User: The target is a HicB family antitoxin from a type II toxin-antitoxin system in Synechococcales, possibly just one domain of it: MAEWLVNLQVEQLPEGCYLATCASIPGLVAQGRTLTETLEIARDVARELHEARLERGEREAPPALAQSFELPVVLSA

The starting binder is a 94-residue minibinder: QLRRYQFRLNRDMQKYFARLLAEHNEFSDEEMQKAKIKFVPKLLEAYRKAEDMDREEAKELFFEVFRDALSNYKFYIDESEVDKALEEIDEALQ

In silico complex, binder last:
């Protein structure tokens, strides 16, 4: 079970929903009513896309995690 | 309760839509991106309409939107694949 980081581009839509995309994962598009929900959905979608690539034999080693790094997290009240 | 159920619907619609497209290598990365972006406003409209619906009504609305969105790709994605995806979603929502 390997873990790696991806960078999401997130924008807030005029109606107050969030849209997440990812340049390094073509086809990753996720939306939700809160940032937390959008990130959860983006992770699920990214997993589906990754699994589909593995099933097609498109195996790329993900970048290894650095020994130390900064990681922003989303908090909600 | 109802809001959590609607979140699960919205999440699963996006998750399975992505899975179906990704399973078909006939779609270029650009075509997959375009299809998913076109799906977004349809889901947001359904999410808004579902605010006043019970669980079964909301599920039927989201399933209709999902089928309609995928009907544009029936040359590549057979209706039986769409049916199977919705069956899996329905089972997960139990």
């Amino acid at each position: 079970m390997a873990e790696w980081l991806v960078n999401l581009q997130v924008e807030q839509l005029p109606e107050g929903c969030y849209l997440a995309t990812c340049a390094s994962i073509p086809g990753l598009v996720a939306q939700g009513r809160t940032l937390t929900e959008t990130l959860e959905i983006a992770r699920d979608v990214a997993r589906e896309l990754h699994e589909a690539r593995l099933e097609r034999g498109e195996r790329e080693a993900p970048p290894a995690l650095a020994q130390s790094f900064e990681l922003p997290v989303v908090l909600s009240a | 309760q109802l809001r959590r159920y609607q979140f699960r619907l919205n999440r699963d619609m996006q998750k399975y839509f992505a899975r179906l497209l990704a399973e078909h290598n006939e779609f270029s990365d650009e075509e997959m991106q375009k299809a998913k972006i076109k799906f977004v406003p349809k889901l947001l409209e359904a999410y808004r309409k579902a605010e006043d619906m019970d669980r079964e009504e909301a599920k039927e609305l989201f399933f209709e939107v999902f089928r309609d969105a995928l009907s544009n790709y029936k040359f590549y994605i057979d209706e039986s694949e769409v049916d199977k995806a919705l069956e899996e979603i329905d089972e997960a929502l139990q």

Where does it sit?

Reply: Its first helix lies along a target helix bearing acidic E37, E40 and E48 and hydrophobic I41. Its second crosses the target's P26–G27 loop and the strand carrying V29 and Q31, reaching target R33. All structures and effects here come from prediction, with no binding measured.

User: Is N10E+R11M predicted to disrupt the binder's association with the target?

Reply: Yes, severely: no reliable complex emerges. Binder N10 hydrogen-bonds to target Q31, while binder R11 forms a salt bridge with target E40 and rests on I41. Adding a negative charge and removing a positive one probably suits this acidic surface poorly.

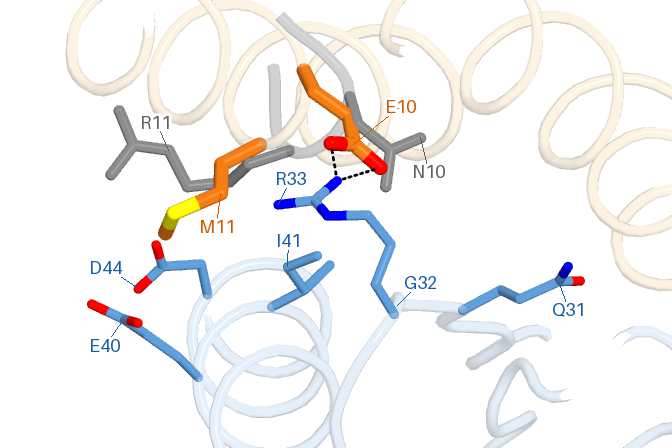
N10E+R11M near target Q31, R33, E40, I41 and D44, with old side chains gray, new ones orange and target residues blue. Each close-up shows one of several predicted models, with close polar atoms joined by dashes; the discussion ignores those that don't recur across predictions.

User: Does H24N+P41K make this a weaker binder in the prediction?

Reply: No, a stronger one, and it becomes the best design so far. Neither position holds a steady target contact before or after, so contacts don't explain it. Replacing proline may steady the binder's second helix, though the loop mutation H24N could also contribute.

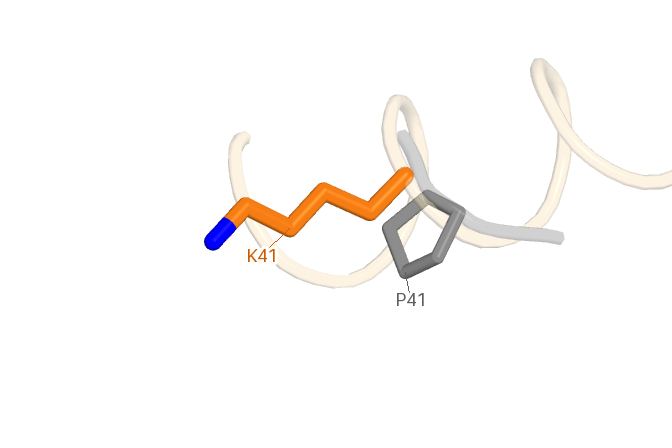
P41K, with no target residue close enough to draw.

User: Is predicted binding enhanced by R11M+R48M?

Reply: No, greatly diminished, with no dependable pose. Binder R11 pairs with target E40, and binder R48 lies against target E15. Methionine keeps a long side chain but no charge, so both acids presumably lose a favorable neighbor.

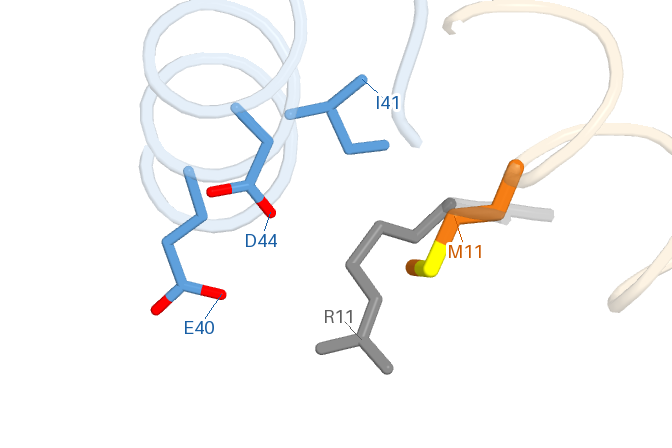
R11M beside target E40, I41 and D44.

User: Is K15H+A18F predicted to strengthen or weaken binding?

Reply: To weaken it greatly, leaving the binder without a clear placement. Binder K15 rests on target E48, and binder A18 just grazes target V45 and L49. Histidine is shorter than lysine and mostly neutral, while phenylalanine may be too large for alanine's space.

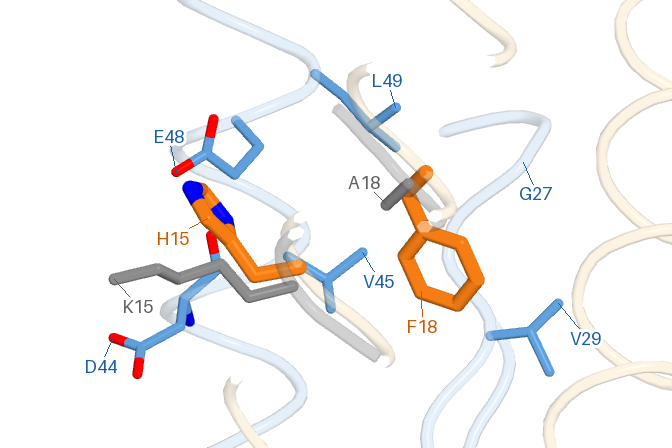
K15H+A18F laid onto the earlier pose, near target G27, V29, D44, V45, E48 and L49.

User: Does R11K+Q33I enhance modelled binding?

Reply: No, it reduces it sharply. Binder K11 stays on target I41, but its salt bridge goes to D44 instead of E40. Binder Q33 donates a hydrogen bond to the target's G27 backbone, which isoleucine's side chain cannot do. Either change could be responsible.

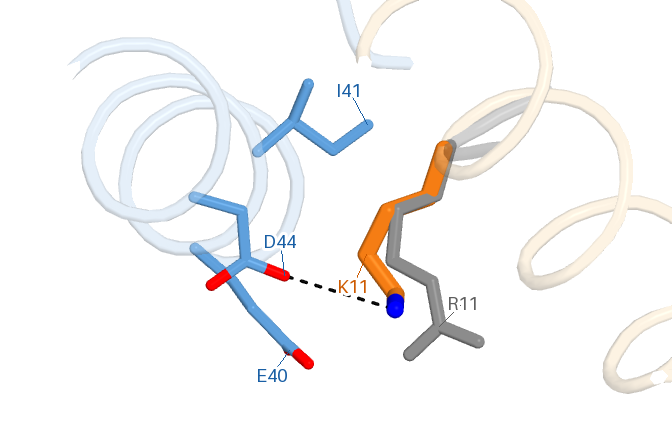
R11K beside target E40, I41 and D44.

User: Is N25P+Q33H+E51M expected to disrupt association?

Reply: Yes, badly. Three polar links vanish: binder N25 to target R56, binder Q33 to the target's G27 backbone, and binder E51's salt bridge to target R33. The binder shifts, and new salt bridges to target D44 and E55 apparently cannot compensate.

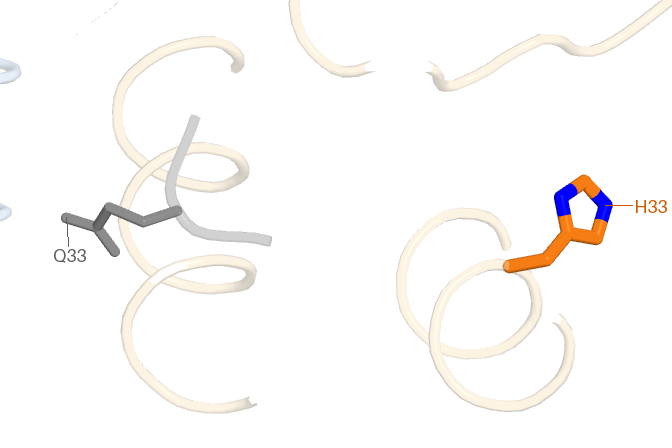
Q33H with the old binder laid onto the new pose and no target residue near enough to draw.

User: Does Q14N+L43P make it a weaker binder, as modelled?

Reply: Yes, much weaker. Binder Q14 hydrogen-bonds to the target's Q31 backbone and packs against Q31 and I41. Asparagine, one carbon shorter, only brushes them. Binder position 43 has little contact either way, but proline there may distort the second helix.

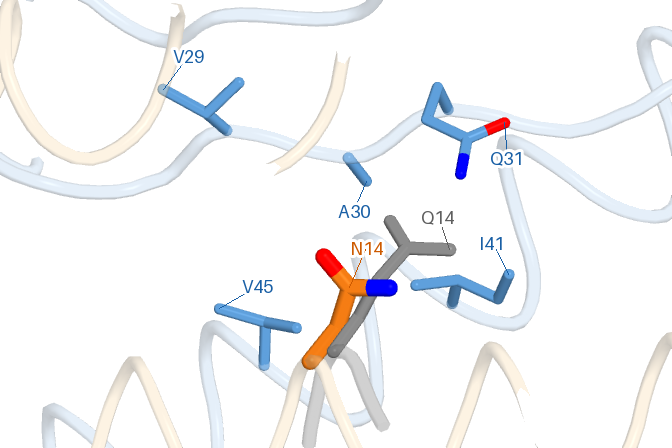
Q14N near target V29, A30, Q31, I41 and V45.

User: Is computed binding enhanced by K36Q+L44F+Y47W?

Reply: No, heavily diminished. Binder K36 lies on target G27 and V29, binder L44 on target C17 and Q31, and binder Y47 on target R33. The pose moves and none of the replacements holds a contact, perhaps because the larger rings fit poorly against the strands.

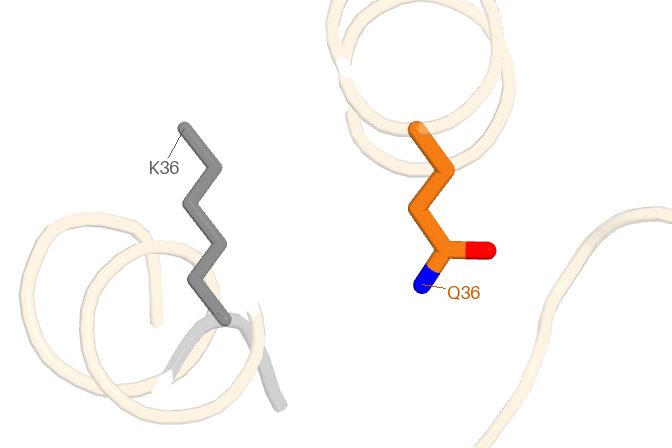
K36Q with the old binder laid onto the new pose and no target residue within drawing range.

User: Is K36T+R48H predicted to strengthen or weaken binding?

Reply: To strengthen it, making this the best design so far. Binder T36 gives up lysine's hydrogen bond to the target's G27 backbone but still packs on G27 and V29. Binder H48 lets go of target E15, while binder A22 gains contact with target L49. Compact threonine may allow a closer fit, though its effect isn't isolated.

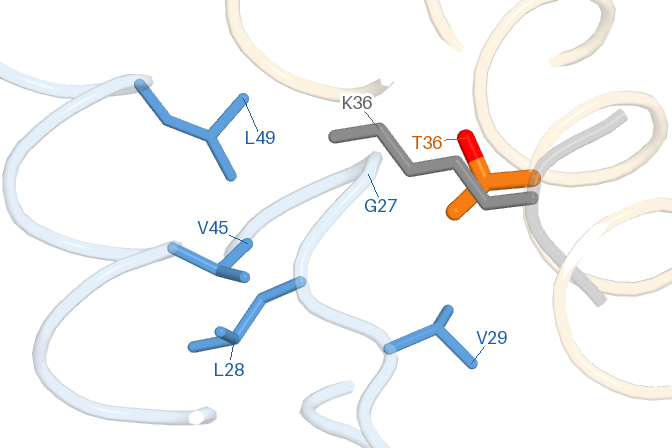
K36T near target G27, L28, V29, V45 and L49.

User: Does F7R+Y47W+H48F enhance predicted binding?

Reply: No, it reduces it so much that no trustworthy pose remains. Binder F7 covers target E37, E40 and I41, binder Y47 lies on target R33, and binder H48 has no steady partner. Neighboring large rings might crowd the interface, but the three effects can't be separated.

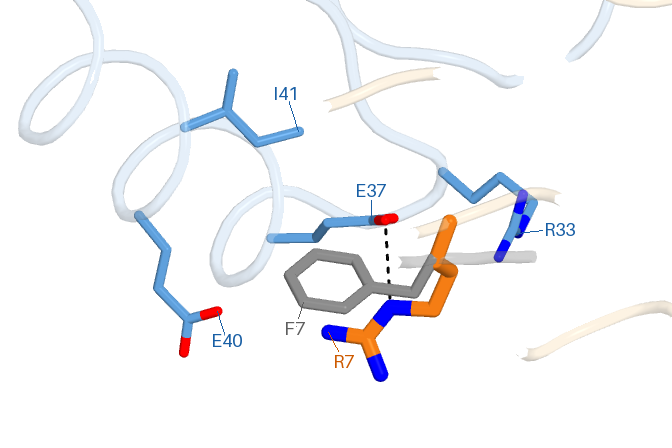
F7R near target R33, E37, E40 and I41.

User: Does R4E+L70D disrupt the modelled association?

Reply: No, it is essentially unaffected, and the best design so far stands. These positions, in the binder's first and third helices, have no steady target contact before or after, which probably explains their tolerance of acids.

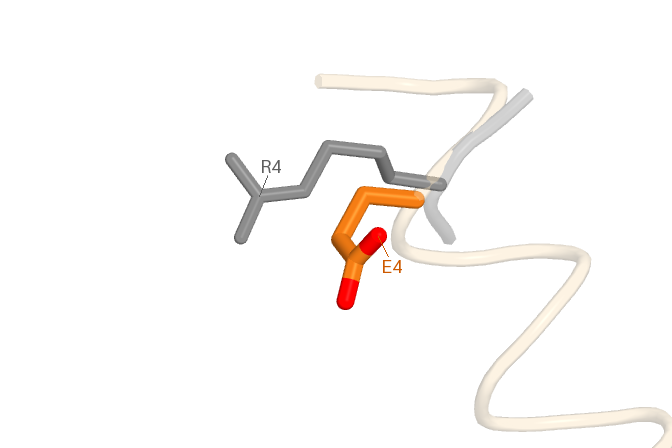
R4E, with no target residue nearby to draw.

User: Is F7W+Y47K expected to make it a weaker binder?

Reply: Yes, weaker. Binder W7 keeps only target E37 of phenylalanine's partners. Binder K47 hydrogen-bonds to target Q31 but abandons R33, whose positive charge likely suits tyrosine's ring better than lysine.

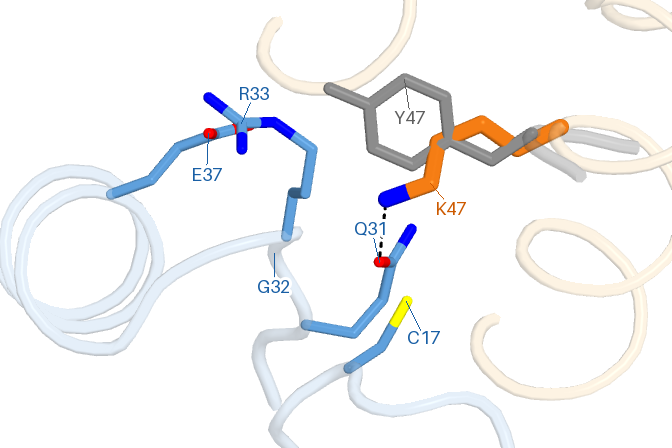
Y47K near target C17, Q31, G32, R33 and E37.

User: Is predicted binding enhanced by R11F+N24F?

Reply: No, diminished. Binder F11 keeps arginine's contact with target I41 and adds D44, but puts an uncharged ring among acids. Binder F7 also slips off target I41, and binder A22 off target L49. Binder position 24 stays out of contact.

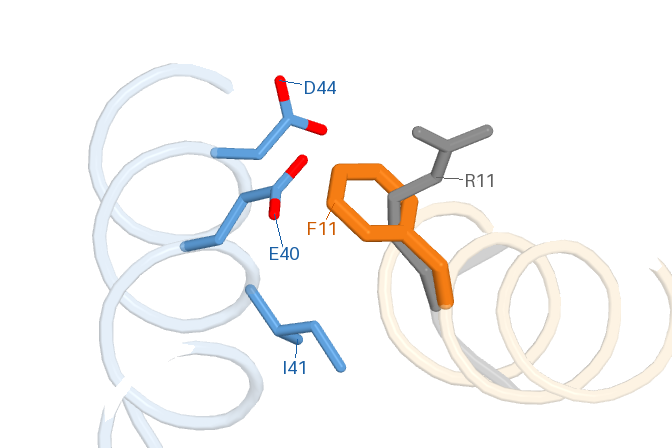
R11F beside target E40, I41 and D44.

User: Is A18M+T36L predicted to strengthen or weaken binding?

Reply: To weaken it greatly. Binder M18 packs more fully on target V45 and L49, and binder L36 keeps threonine's contacts with target G27 and V29. The contacts don't explain the drop, though the added bulk may strain the fit.

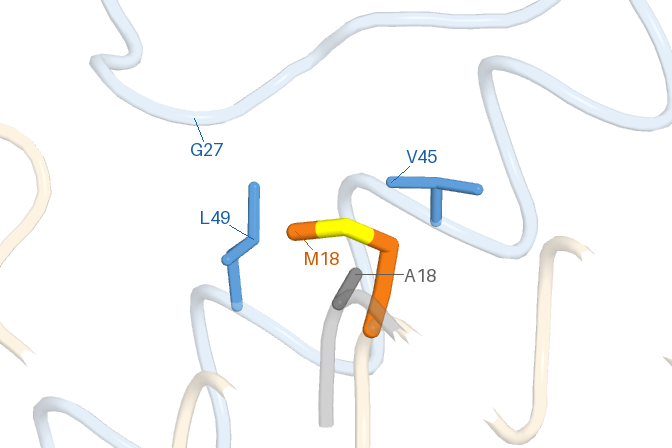
A18M near target G27, V45 and L49.

User: Does K15Y+A22N+V40L enhance computed binding?

Reply: No, it reduces it steeply. Binder Y15 gains a hydrogen bond to target E48, binder N22 one to target R53, and binder L40 reaches target A30. However, position 15 loses its charge, binder E23 nears the like-charged target E48, and binder N10 loses its bonds to target Q31. Those costs seem to outweigh the gains.

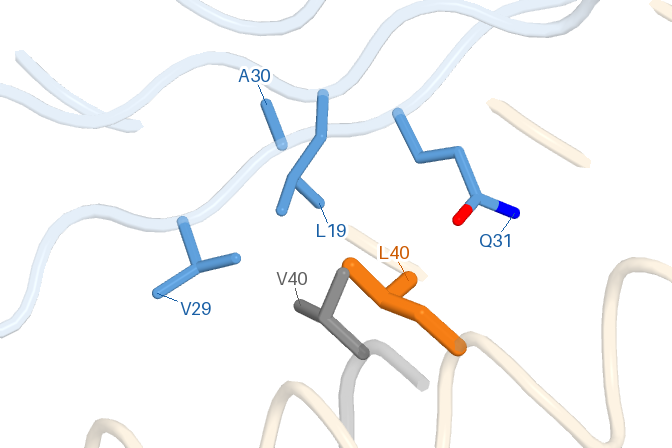
V40L near target L19, V29, A30 and Q31.

User: Is R11K+Y47W+E51W predicted to disrupt association?

Reply: Yes, it is disrupted. Binder K11 keeps target I41 and pairs with D44, but neither tryptophan finds a steady partner. Target R33 thus loses binder Y47 and its light contact with binder E51, a plausible cost.

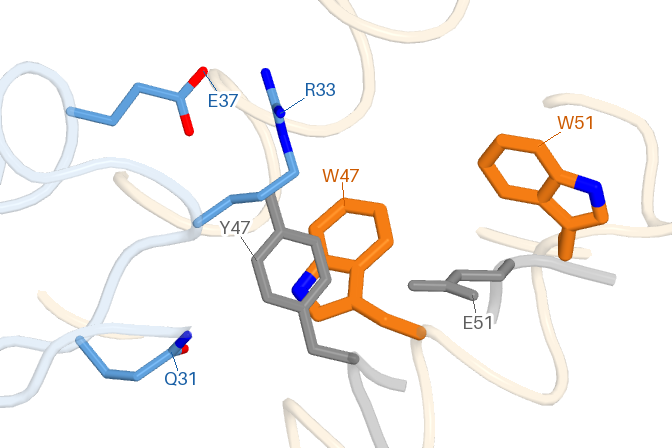
Y47W+E51W near target Q31, R33 and E37.

User: Does F7R+E23K+H48N make it a weaker binder in the prediction?

Reply: No, a stronger one, now the best design so far. Binder R7 stays against target E37 and forms a salt bridge with E40. E23K removes a negative charge beside target E55, and binder N48 lightly touches target E15, C17 and R33. Better charge matching is a likely reason. Since F7R also appears in step 10, that loss may owe more to its aromatic companions.

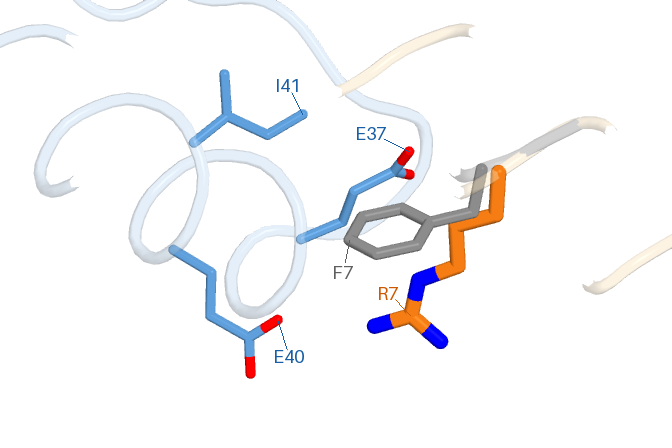
F7R beside target E37, E40 and I41.

User: Is modelled binding enhanced by Q6M+M32Q+N48H?

Reply: No, diminished. Binder position 6 has no steady contact either way, binder Q32 sits on target G27 as methionine does, and binder H48 loses asparagine's light contacts. The cost may be indirect: binder N25, Q33 and Y47 lose their hydrogen bonds to target R56, G27 and R33, respectively.

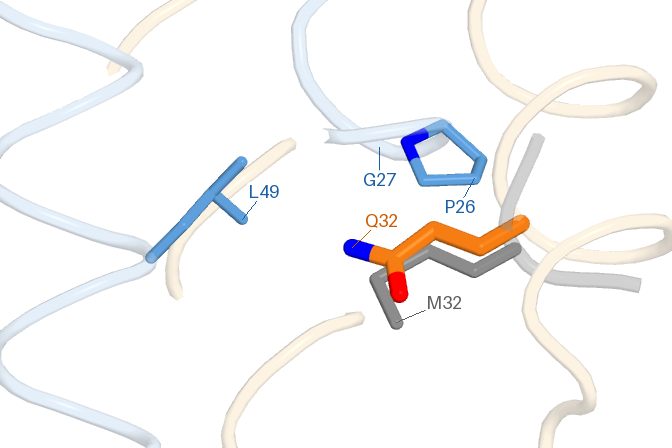
M32Q near target P26, G27 and L49.

User: Is N10K+K41R predicted to strengthen or weaken binding?

Reply: To weaken it. Binder N10 hydrogen-bonds to target Q31 and E37, whereas lysine keeps only Q31. Binder R7 leaves target E37 and E40 and approaches the positive R33, although binder R11 gains salt bridges to target E40 and D44. Binder position 41 just skims target L19 either way. The extra charge at 10 may unsettle its neighbors.

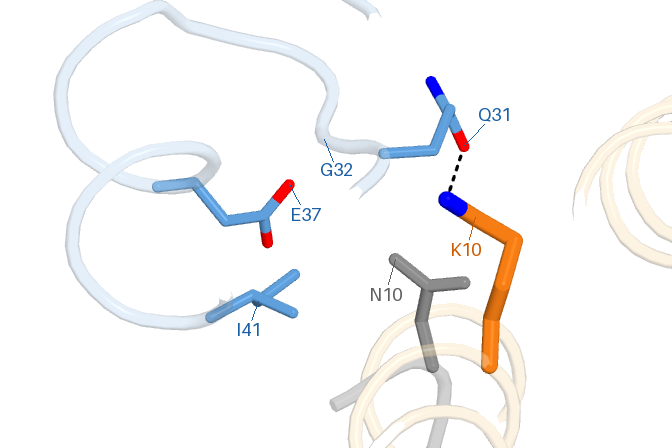
N10K near target Q31, G32, E37 and I41.

User: Which design is best overall?

Reply: The one from step 17, carrying F7R+E23K+H24N+K36T+P41K+R48N. It is predicted to bind far better than the start, with a confidently modelled interface.

Its sequence is: QLRRYQRRLNRDMQKYFARLLAKNNEFSDEEMQKATIKFVKKLLEAYNKAEDMDREEAKELFFEVFRDALSNYKFYIDESEVDKALEEIDEALQ

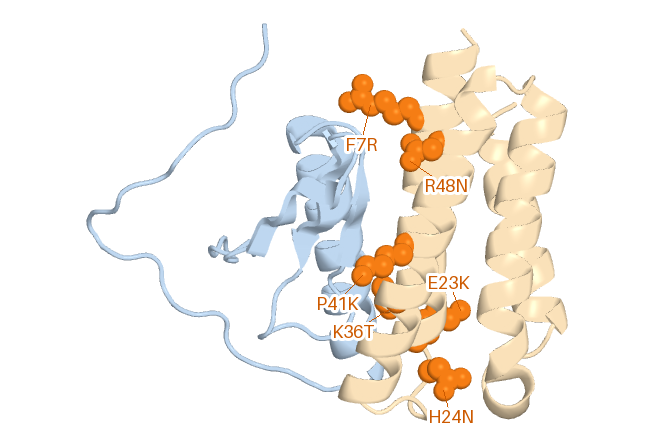
The whole final complex, with the target pale blue, the binder pale orange and side chains that differ from the start as orange spheres.

User: What does this target want from a binder?

Reply: Every step combines mutations, so individual preferences are inferences. Along the target's acidic helix, the predictions favor positive binder residues: R7 at E40, R11 over I41, K15 at D44 and E48, R19 at E48, and K23 near E55.

They favor polar side chains of the right length, with binder N10 bonding to target Q31 and E37, Q14 to the Q31 backbone, N25 to R56 and Q33 to the G27 backbone. At target R33, they favor binder Y47 for packing and E51 for a salt bridge.

Modest side chains suit the remaining surface: binder A18 and A22 on target V45 and L49, binder T36, I37 and V40 on target V29, and binder L44 on target C17 and Q31.

The predictions disfavor variants that add bulk at binder 18, 40, 44 or 47, replace N10 or R11, shorten Q14, or put proline in the second helix. Extra contacts alone do not reliably improve predicted binding.